# A minibinder against a helix-turn-helix regulator

The target is a helix-turn-helix transcriptional regulator from Lactobacillales, possibly a single domain of the protein.

Target sequence: MKSVYSENIGKIMYQKGMTQESLAKQSGLTRQTVNKVLGLGRKNIEDMSLETAISISRALDYNFPDLFSRNFDPNKASIYKEDNYLIIFTGNVKRIIKGKKQKLLSTSPGIQESTISDILNENITNPKISSLVSIANSIEKDLSILFTRGGHEDDI

The binder is a helical miniprotein of 81 residues.

Starting binder sequence: MSEELEEMRRDLEEAVENLREEAPHPDPGIPRRLDDAAARFRDLYRRVEETGDEELEAEAGAAYYEFFEIAWEYVFVRRNQ

Backbone model:
Amino acid sequence: MKSVYSENIGKIMYQKGMTQESLAKQSGLTRQTVNKVLGLGRKNIEDMSLETAISISRALDYNFPDLFSRNFDPNKASIYKEDNYLIIFTGNVKRIIKGKKQKLLSTSPGIQESTISDILNENITNPKISSLVSIANSIEKDLSILFTRGGHEDDI
Amino acid sequence: MSEELEEMRRDLEEAVENLREEAPHPDPGIPRRLDDAAARFRDLYRRVEETGDEELEAEAGAAYYEFFEIAWEYVFVRRNQ
């Protein structure tokens, strides 16, 4: 499985005996959207929007940042907490890159500097997960950390 | 032909390639169902190309999602049993 998020969603669905149709209904998404989120051999599964990913996390009642963790265990209780995950992400990124300018971020493959700036200035309020992945990779941090309050630890 | 159907074709062909690289499935019926579903989609896609028929385009879309329902069984049911 290429995406940690997609793998974790699939594990939860399997554990709960949940169908794609049931998840779609609970999350307010189409069956087609849920199917694409699961990847299932597709190449570009990180094209989903942040709001789509949050909606699925809320429907499954799992802590949103944890769904991006390779150590995720669906058998351990970790309930969904409503929060502004974009603001948490941008706050963490800004603190991590303090003094390093956005130039470091613009050298990341797959994302334009103008898109990075728009995300960090909150001009884009529902970015693609792939854009957030690109930013996370450029600063060598996991998305699970960047979606967590205080994830900027060691903001050097 | 719609851009959505062309994207579906690309998704399906990428998935066929990627899923072939998986270890052999312990239930040989599932790989057969997957191949059959892919063939059905390809046939419907070709017929939409030839006719532009909107009802066939809807059937091709349904076949696309049927393929990925079987892919779900291939990837997750096998891996979690």

The site spans a helical face of the target bearing G10, M13 and Y14, a polar stretch around R31 and N35, and a loop that includes L40 through K43. The binder initially meets it with helices 1 and 3. All structures and binding outcomes here are predictions from modelled interfaces, not measurements. Each mutant is built on the incumbent, the best design so far, and compared with it.

## Helix 3 and the face around target G10

The first mutant is N18→E + W72→Y. Binder N18 hydrogen-bonds to the backbone of target G41, and W72 rests against target G10, M13, L38 and L40. The predicted binding verdict: worsened. E18 lacks the hydrogen bond, and Y72 keeps only target M13 and L40. Either loss could be responsible, and the starting design stays.

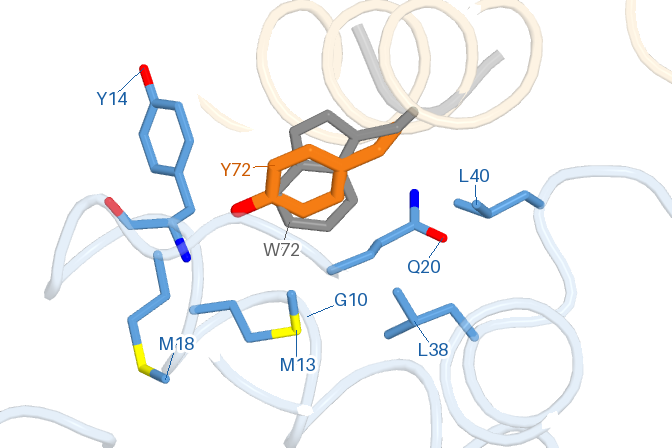
W72→Y near target G10, M13, L38 and L40, with the old side chain gray, the new one orange and target residues blue. Here and below, any dashes link polar atoms that lie close in one sampled model; the text follows the consensus of the predictions, so the two can differ.

Next comes W72→F + F76→Y. Binder W72 covers the patch just described, while F76 touches target E7, G10 and L40. Predicted binding shows a gain over the incumbent, and both swaps are kept. F72 retains tryptophan's partners and adds target Y14, while Y76 lies on target G10 and Y14. A compact, nonpolar ring at 72 may suit this patch, though the credit cannot be divided.

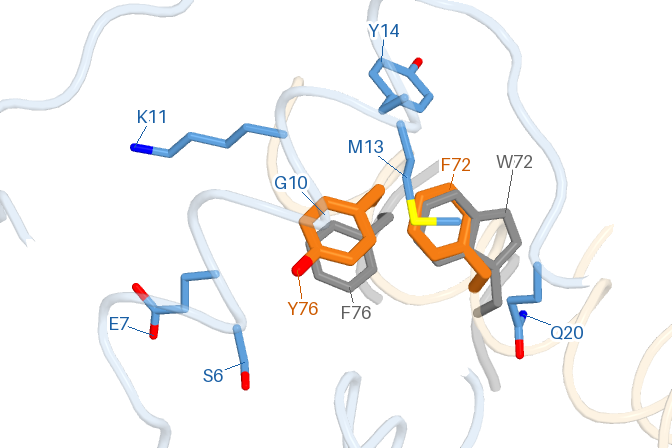
W72→F + F76→Y beside target G10, M13 and Y14.

Y76→D replaces the binder ring lying on target G10 and Y14. Per the model, binding moves sharply downward. D76 touches only target Y14. Glycine leaves an open spot on a helix that a flat ring can cover, and a short, charged aspartate probably cannot substitute.

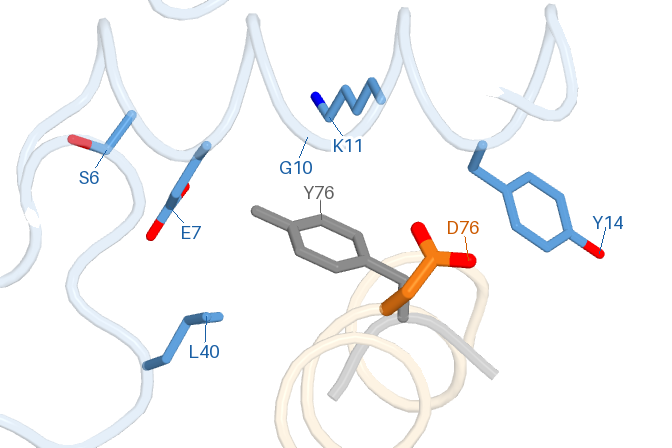
Y76→D near target G10, K11 and Y14.

## Helix 1 and the middle of helix 3

In E4→N + E14→A, binder E4 only grazes target Q32, while E14 leans on target R42 and K43 and hydrogen-bonds to the K43 backbone. This mutant is expected to bind worse. N4 remains peripheral, A14 keeps only target R42, and binder A15 and N18 stop packing against target G41. A looser hold on the positively charged loop is a likely cause.

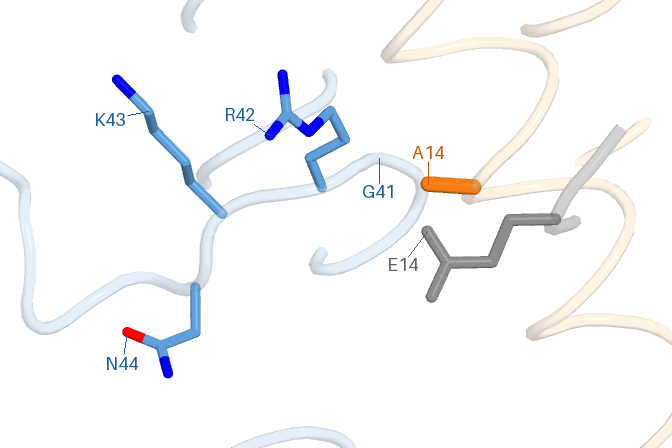
E14→A beside target G41, R42 and K43.

E69→L + R79→E alters two charged positions. Binder E69 sits against target T19 and Q20 and hydrogen-bonds to the backbone of Q20 and E21; R79 lies near the like charge of target K2. The computed verdict: binding worsens. The binder docks differently, and neither new residue finds a lasting partner. Leucine cannot accept backbone hydrogen bonds, which may outweigh any relief of repulsion.

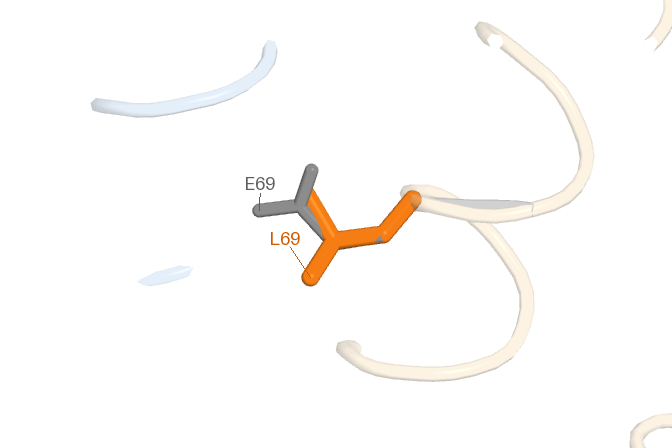
E69→L, with the earlier binder laid onto the new pose and no target residue close enough to draw.

F68→W enlarges a binder ring that contacts target N35, L40 and R42 and whose backbone hydrogen-bonds to target Q20. The predicted result is a gain, and this mutant becomes the incumbent. W68 has the same partners, while helix 1 sheds some packing on target R42 and K43. The contacts alone do not explain the gain, but the broader indole may fill the space better.

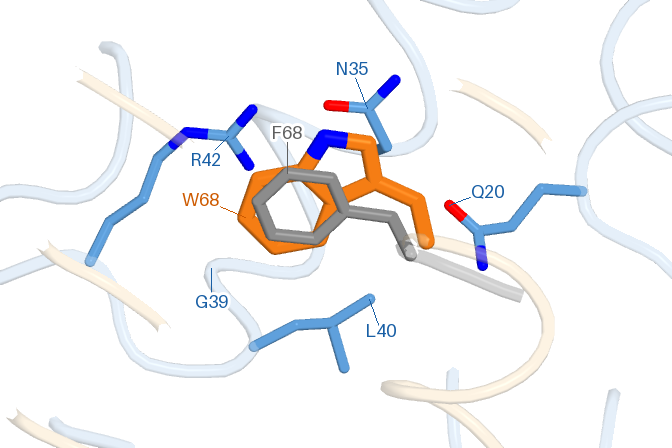
F68→W among target Q20, N35, L40 and R42.

E69→A + F72→Y changes the binder's link to the backbone of target Q20 and E21, along with its ring on target G10, M13, Y14, L38 and L40. Modelled binding drops steeply. No reliable docking emerges, so new contacts cannot be read. Alanine has no side-chain hydrogen bonds, and tyrosine brings a hydroxyl to a largely nonpolar patch; either could matter.

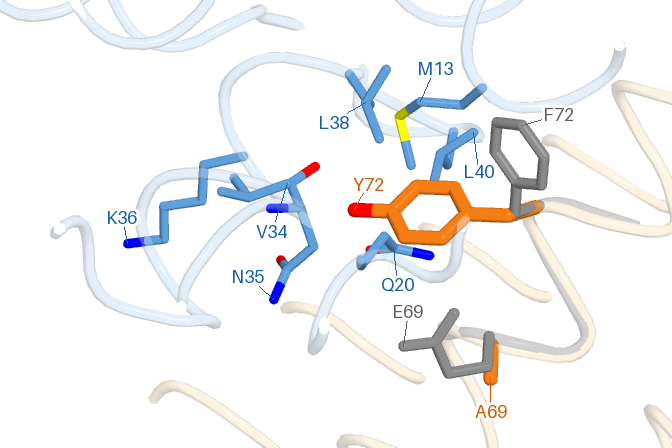
E69→A + F72→Y laid onto the earlier design's pose, near target M13, Q20, L38 and L40.

F72→P + Y76→F changes both binder rings that touch target G10 and Y14. The prediction is much weaker binding. Here too the placement is uncertain. Proline is the likelier culprit, since it removes a well-packed ring and tends to disrupt helices.

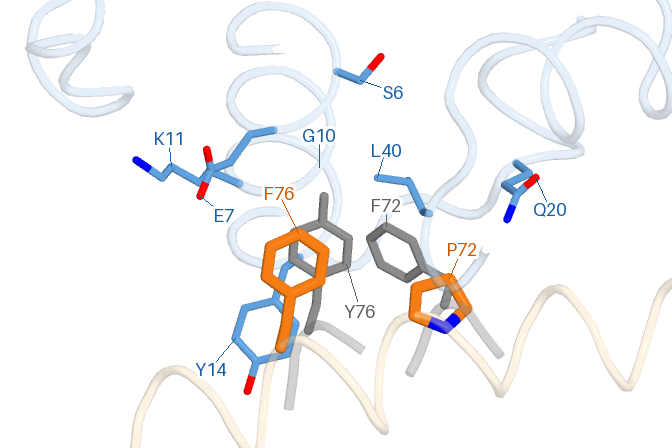
F72→P + Y76→F near target G10, Y14 and L40.

## The target's G41 loop and the surface around R31

In A15→L + Y64→S, binder A15 nestles against target G41, and Y64 hydrogen-bonds to target R42. The modelled verdict: binding worsens. L15 contacts target L40 instead, S64 has no persistent partner, and binder N18 and L19 stop packing on target G41. Leucine may crowd the loop, while serine seems too short to reach it.

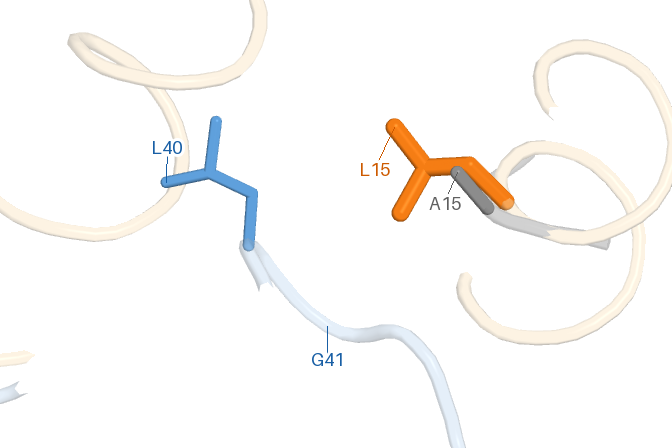
A15→L beside target L40 and G41.

E14→Y + A15→Q changes neighbouring binder residues, one bonded to the backbone of target K43 and the other against target G41. Predicted binding suffers a large loss relative to the incumbent. The binder shifts, with Y14 on target G41 and R42 and Q15 only brushing the loop. Binder N18 loses its hydrogen bond, suggesting that the added bulk displaces helix 1.

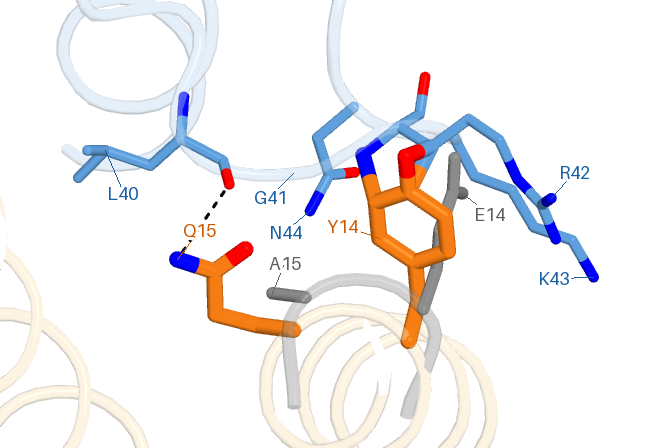
E14→Y + A15→Q along the target loop from L40 to N44.

E69→D + N80→E involves the binder glutamate bonded to the backbone of target Q20 and E21, and an asparagine resting on target Y14. Per the model, binding moves far downward. D69 forms a salt bridge with target R31 instead, and E80 makes no sustained contact. Aspartate preserves the charge but may lack the reach for those backbone bonds.

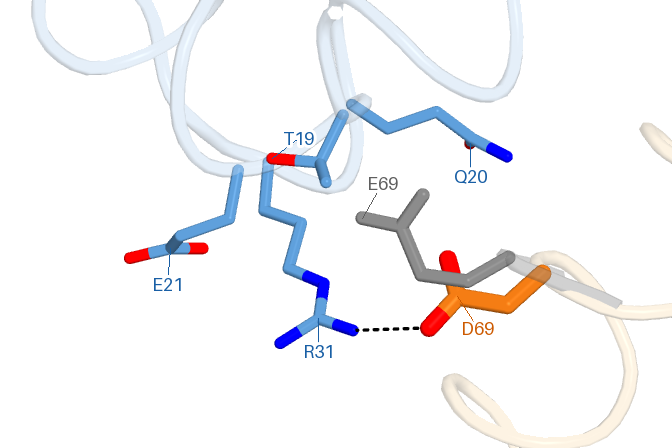
E69→D near target T19, Q20, E21 and R31.

In E14→V + Y65→D, binder E14 holds the backbone of target K43, and Y65 lies across target R31 and Q32. This mutant is expected to bind far worse. V14 merely skims target G41. D65 pairs with target R31 but approaches the like charge of target E21 and leaves Q32. The salt bridge apparently cannot offset the combined losses.

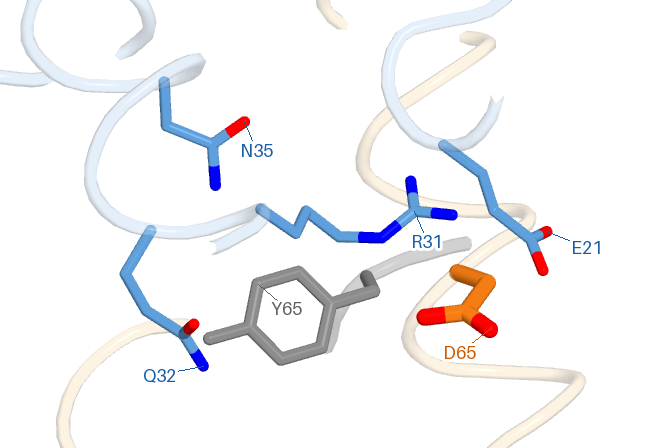
Y65→D among target E21, R31 and Q32.

A15→H + W68→S changes the binder's small residue against target G41 and its large ring against target N35, L40 and R42. The predicted verdict: binding worsens greatly. H15 touches target R42 and bonds to the backbone of target L40, while S68 hydrogen-bonds to target Q20 and N35. These polar contacts probably cannot replace the indole's packing, although histidine may also fit poorly.

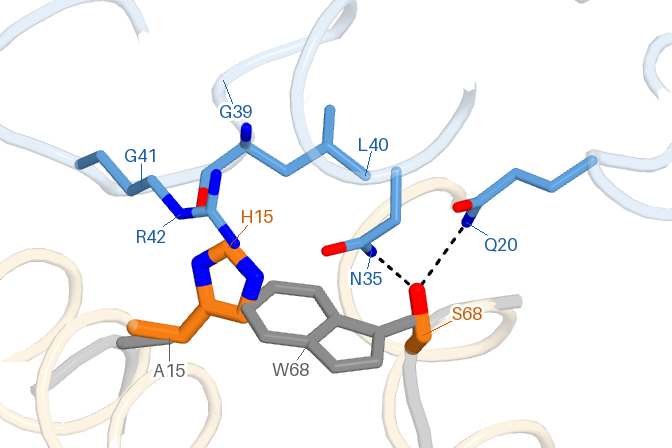
A15→H + W68→S near target Q20, N35, L40 and R42.

In A62→D + Y65→F, binder A62 has no regular target partner, and Y65 lies across target R31 and Q32. Computed binding shows a gain, so both swaps join the incumbent. D62 forms a salt bridge with target R31, F65 preserves the ring's contacts, and binder Y64 now hydrogen-bonds to and packs against target Q32. Adding an acid while keeping the ring plausibly helps, though neither swap is tested alone.

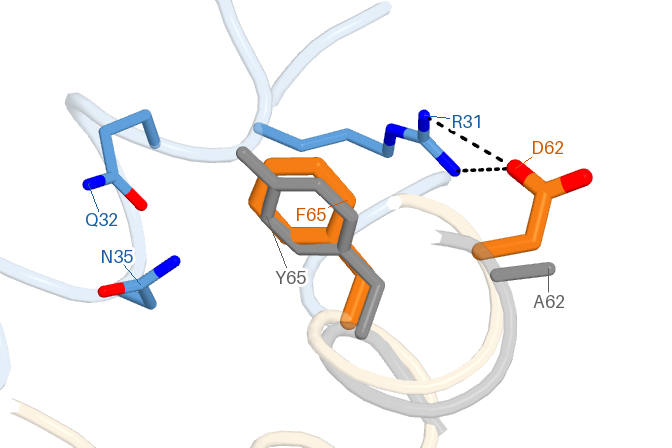
A62→D + Y65→F beside target R31, Q32 and N35.

## Contacts around target G41, G10 and Q20

In N18→S + Y76→F, binder N18 packs against target G41 and bonds to its backbone, while Y76 covers target G10 and Y14. Modelled binding falls a long way. S18 keeps the hydrogen bond without the packing, F76 trades target Y14 for L40, and binder E14 lets go of target K43. Either swap could contribute.

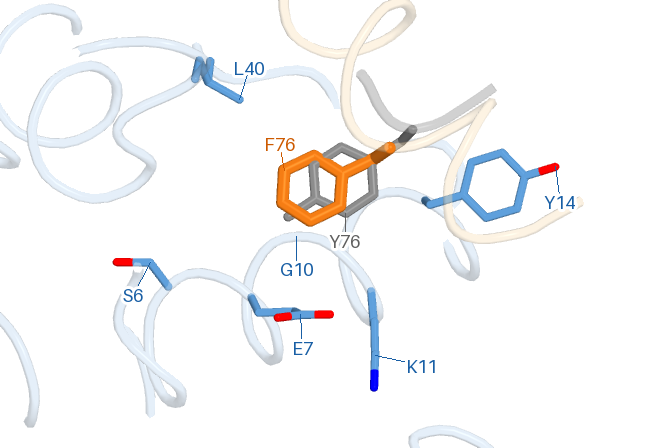
Y76→F near target G10, Y14 and L40.

L19→F + D43→E changes a binder leucine touching target G41 and a helix 2 aspartate with no stable target contact. The mutant is expected to bind about the same, and the incumbent stays. F19 reaches target L40 as well as G41, and E43 remains unengaged. Binder E14 loses target K43, and N18 stops packing on target G41, so gains and losses may cancel.

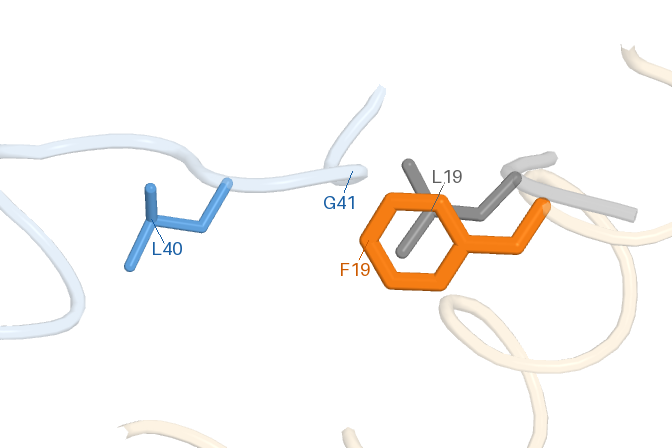
L19→F beside target L40 and G41.

L19→F + Y76→F again changes the binder leucine at target G41, now together with the ring on target G10 and Y14. The predicted verdict: binding holds steady, and neither swap is kept. F19 again adds target L40, binder E14 again loses target K43, and F76 contacts target G10, K11 and Y14. The hydroxyl at 76 seems dispensable here, which points toward N18→S as the main problem in the earlier pairing.

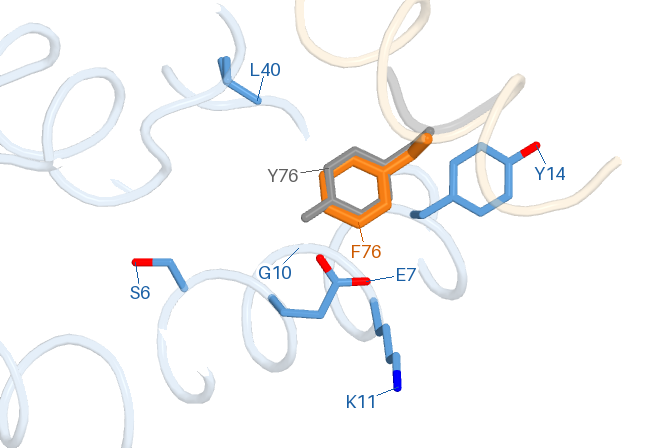
Y76→F near target G10, K11 and Y14.

E14→W + N18→Q replaces the binder residues that hydrogen-bond to the backbone of target K43 and G41, respectively. The computed result is a large loss relative to the incumbent. The pose shifts, W14 lies on target G41 and R42, and Q18 has no lasting contact. The larger side chains may keep helix 1 from seating against the loop.

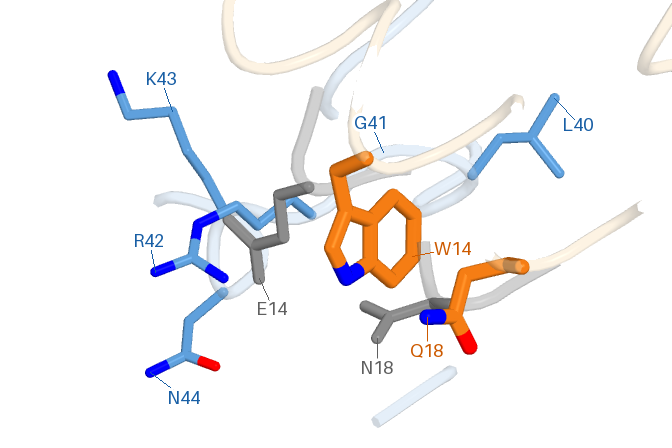
E14→W + N18→Q along the target loop from L40 to N44.

In N18→K + E69→Q, binder N18 bonds to the backbone of target G41, and E69 to that of target Q20 and E21. Per the model, binding moves steeply downward. K18 touches target G41 without the hydrogen bond, and Q69 keeps the bond to target Q20 but not E21. Lysine may be unwelcome beside a positive loop, and a neutral amide probably holds backbone NH groups less firmly than a carboxylate.

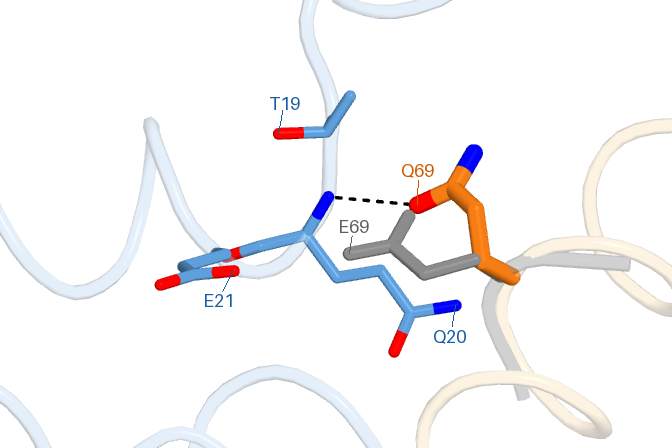
E69→Q beside target T19, Q20 and E21.

## The whole interface

The best design carries A62→D + Y65→F + F68→W + W72→F + F76→Y, all in helix 3. It is predicted to bind far better than the starting design, with a confidently modelled interface.

Final binder sequence: MSEELEEMRRDLEEAVENLREEAPHPDPGIPRRLDDAAARFRDLYRRVEETGDEELEAEAGDAYFEFWEIAFEYVYVRRNQ

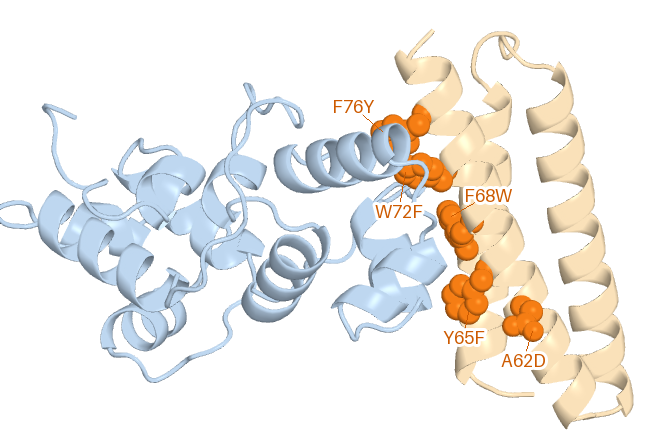
The final complex, with the target pale blue, the binder pale orange and side chains that differ from the start shown as orange spheres.

The predictions favor a row of aromatic residues along binder helix 3. That means tryptophan at 68 against target N35, L40 and R42, phenylalanine at 72 on the patch around target M13, and tyrosine or phenylalanine at 76 over target G10. They also favor a ring at 65 across target R31 and Q32, with aspartate at 62 pairing with that arginine. Binder Y64 and E69 add hydrogen bonds, and the glutamate's length and charge both appear to suit the backbone of target Q20 and E21.

On helix 1, the predictions favor keeping E14, a small A15 and N18 against the target loop, with acids at binder 7 and 11 pairing with target K36 and R42. Binder position 19 accepts leucine or phenylalanine. Every mutant altering binder 14, 15, 18 or 69 is predicted to bind worse, though each carries a second swap. The modelled results argue against bulk at 14 and 15, tyrosine or proline at 72, and trading the rings at 65, 68 or 76 for short polar side chains, even when a new hydrogen bond or salt bridge forms.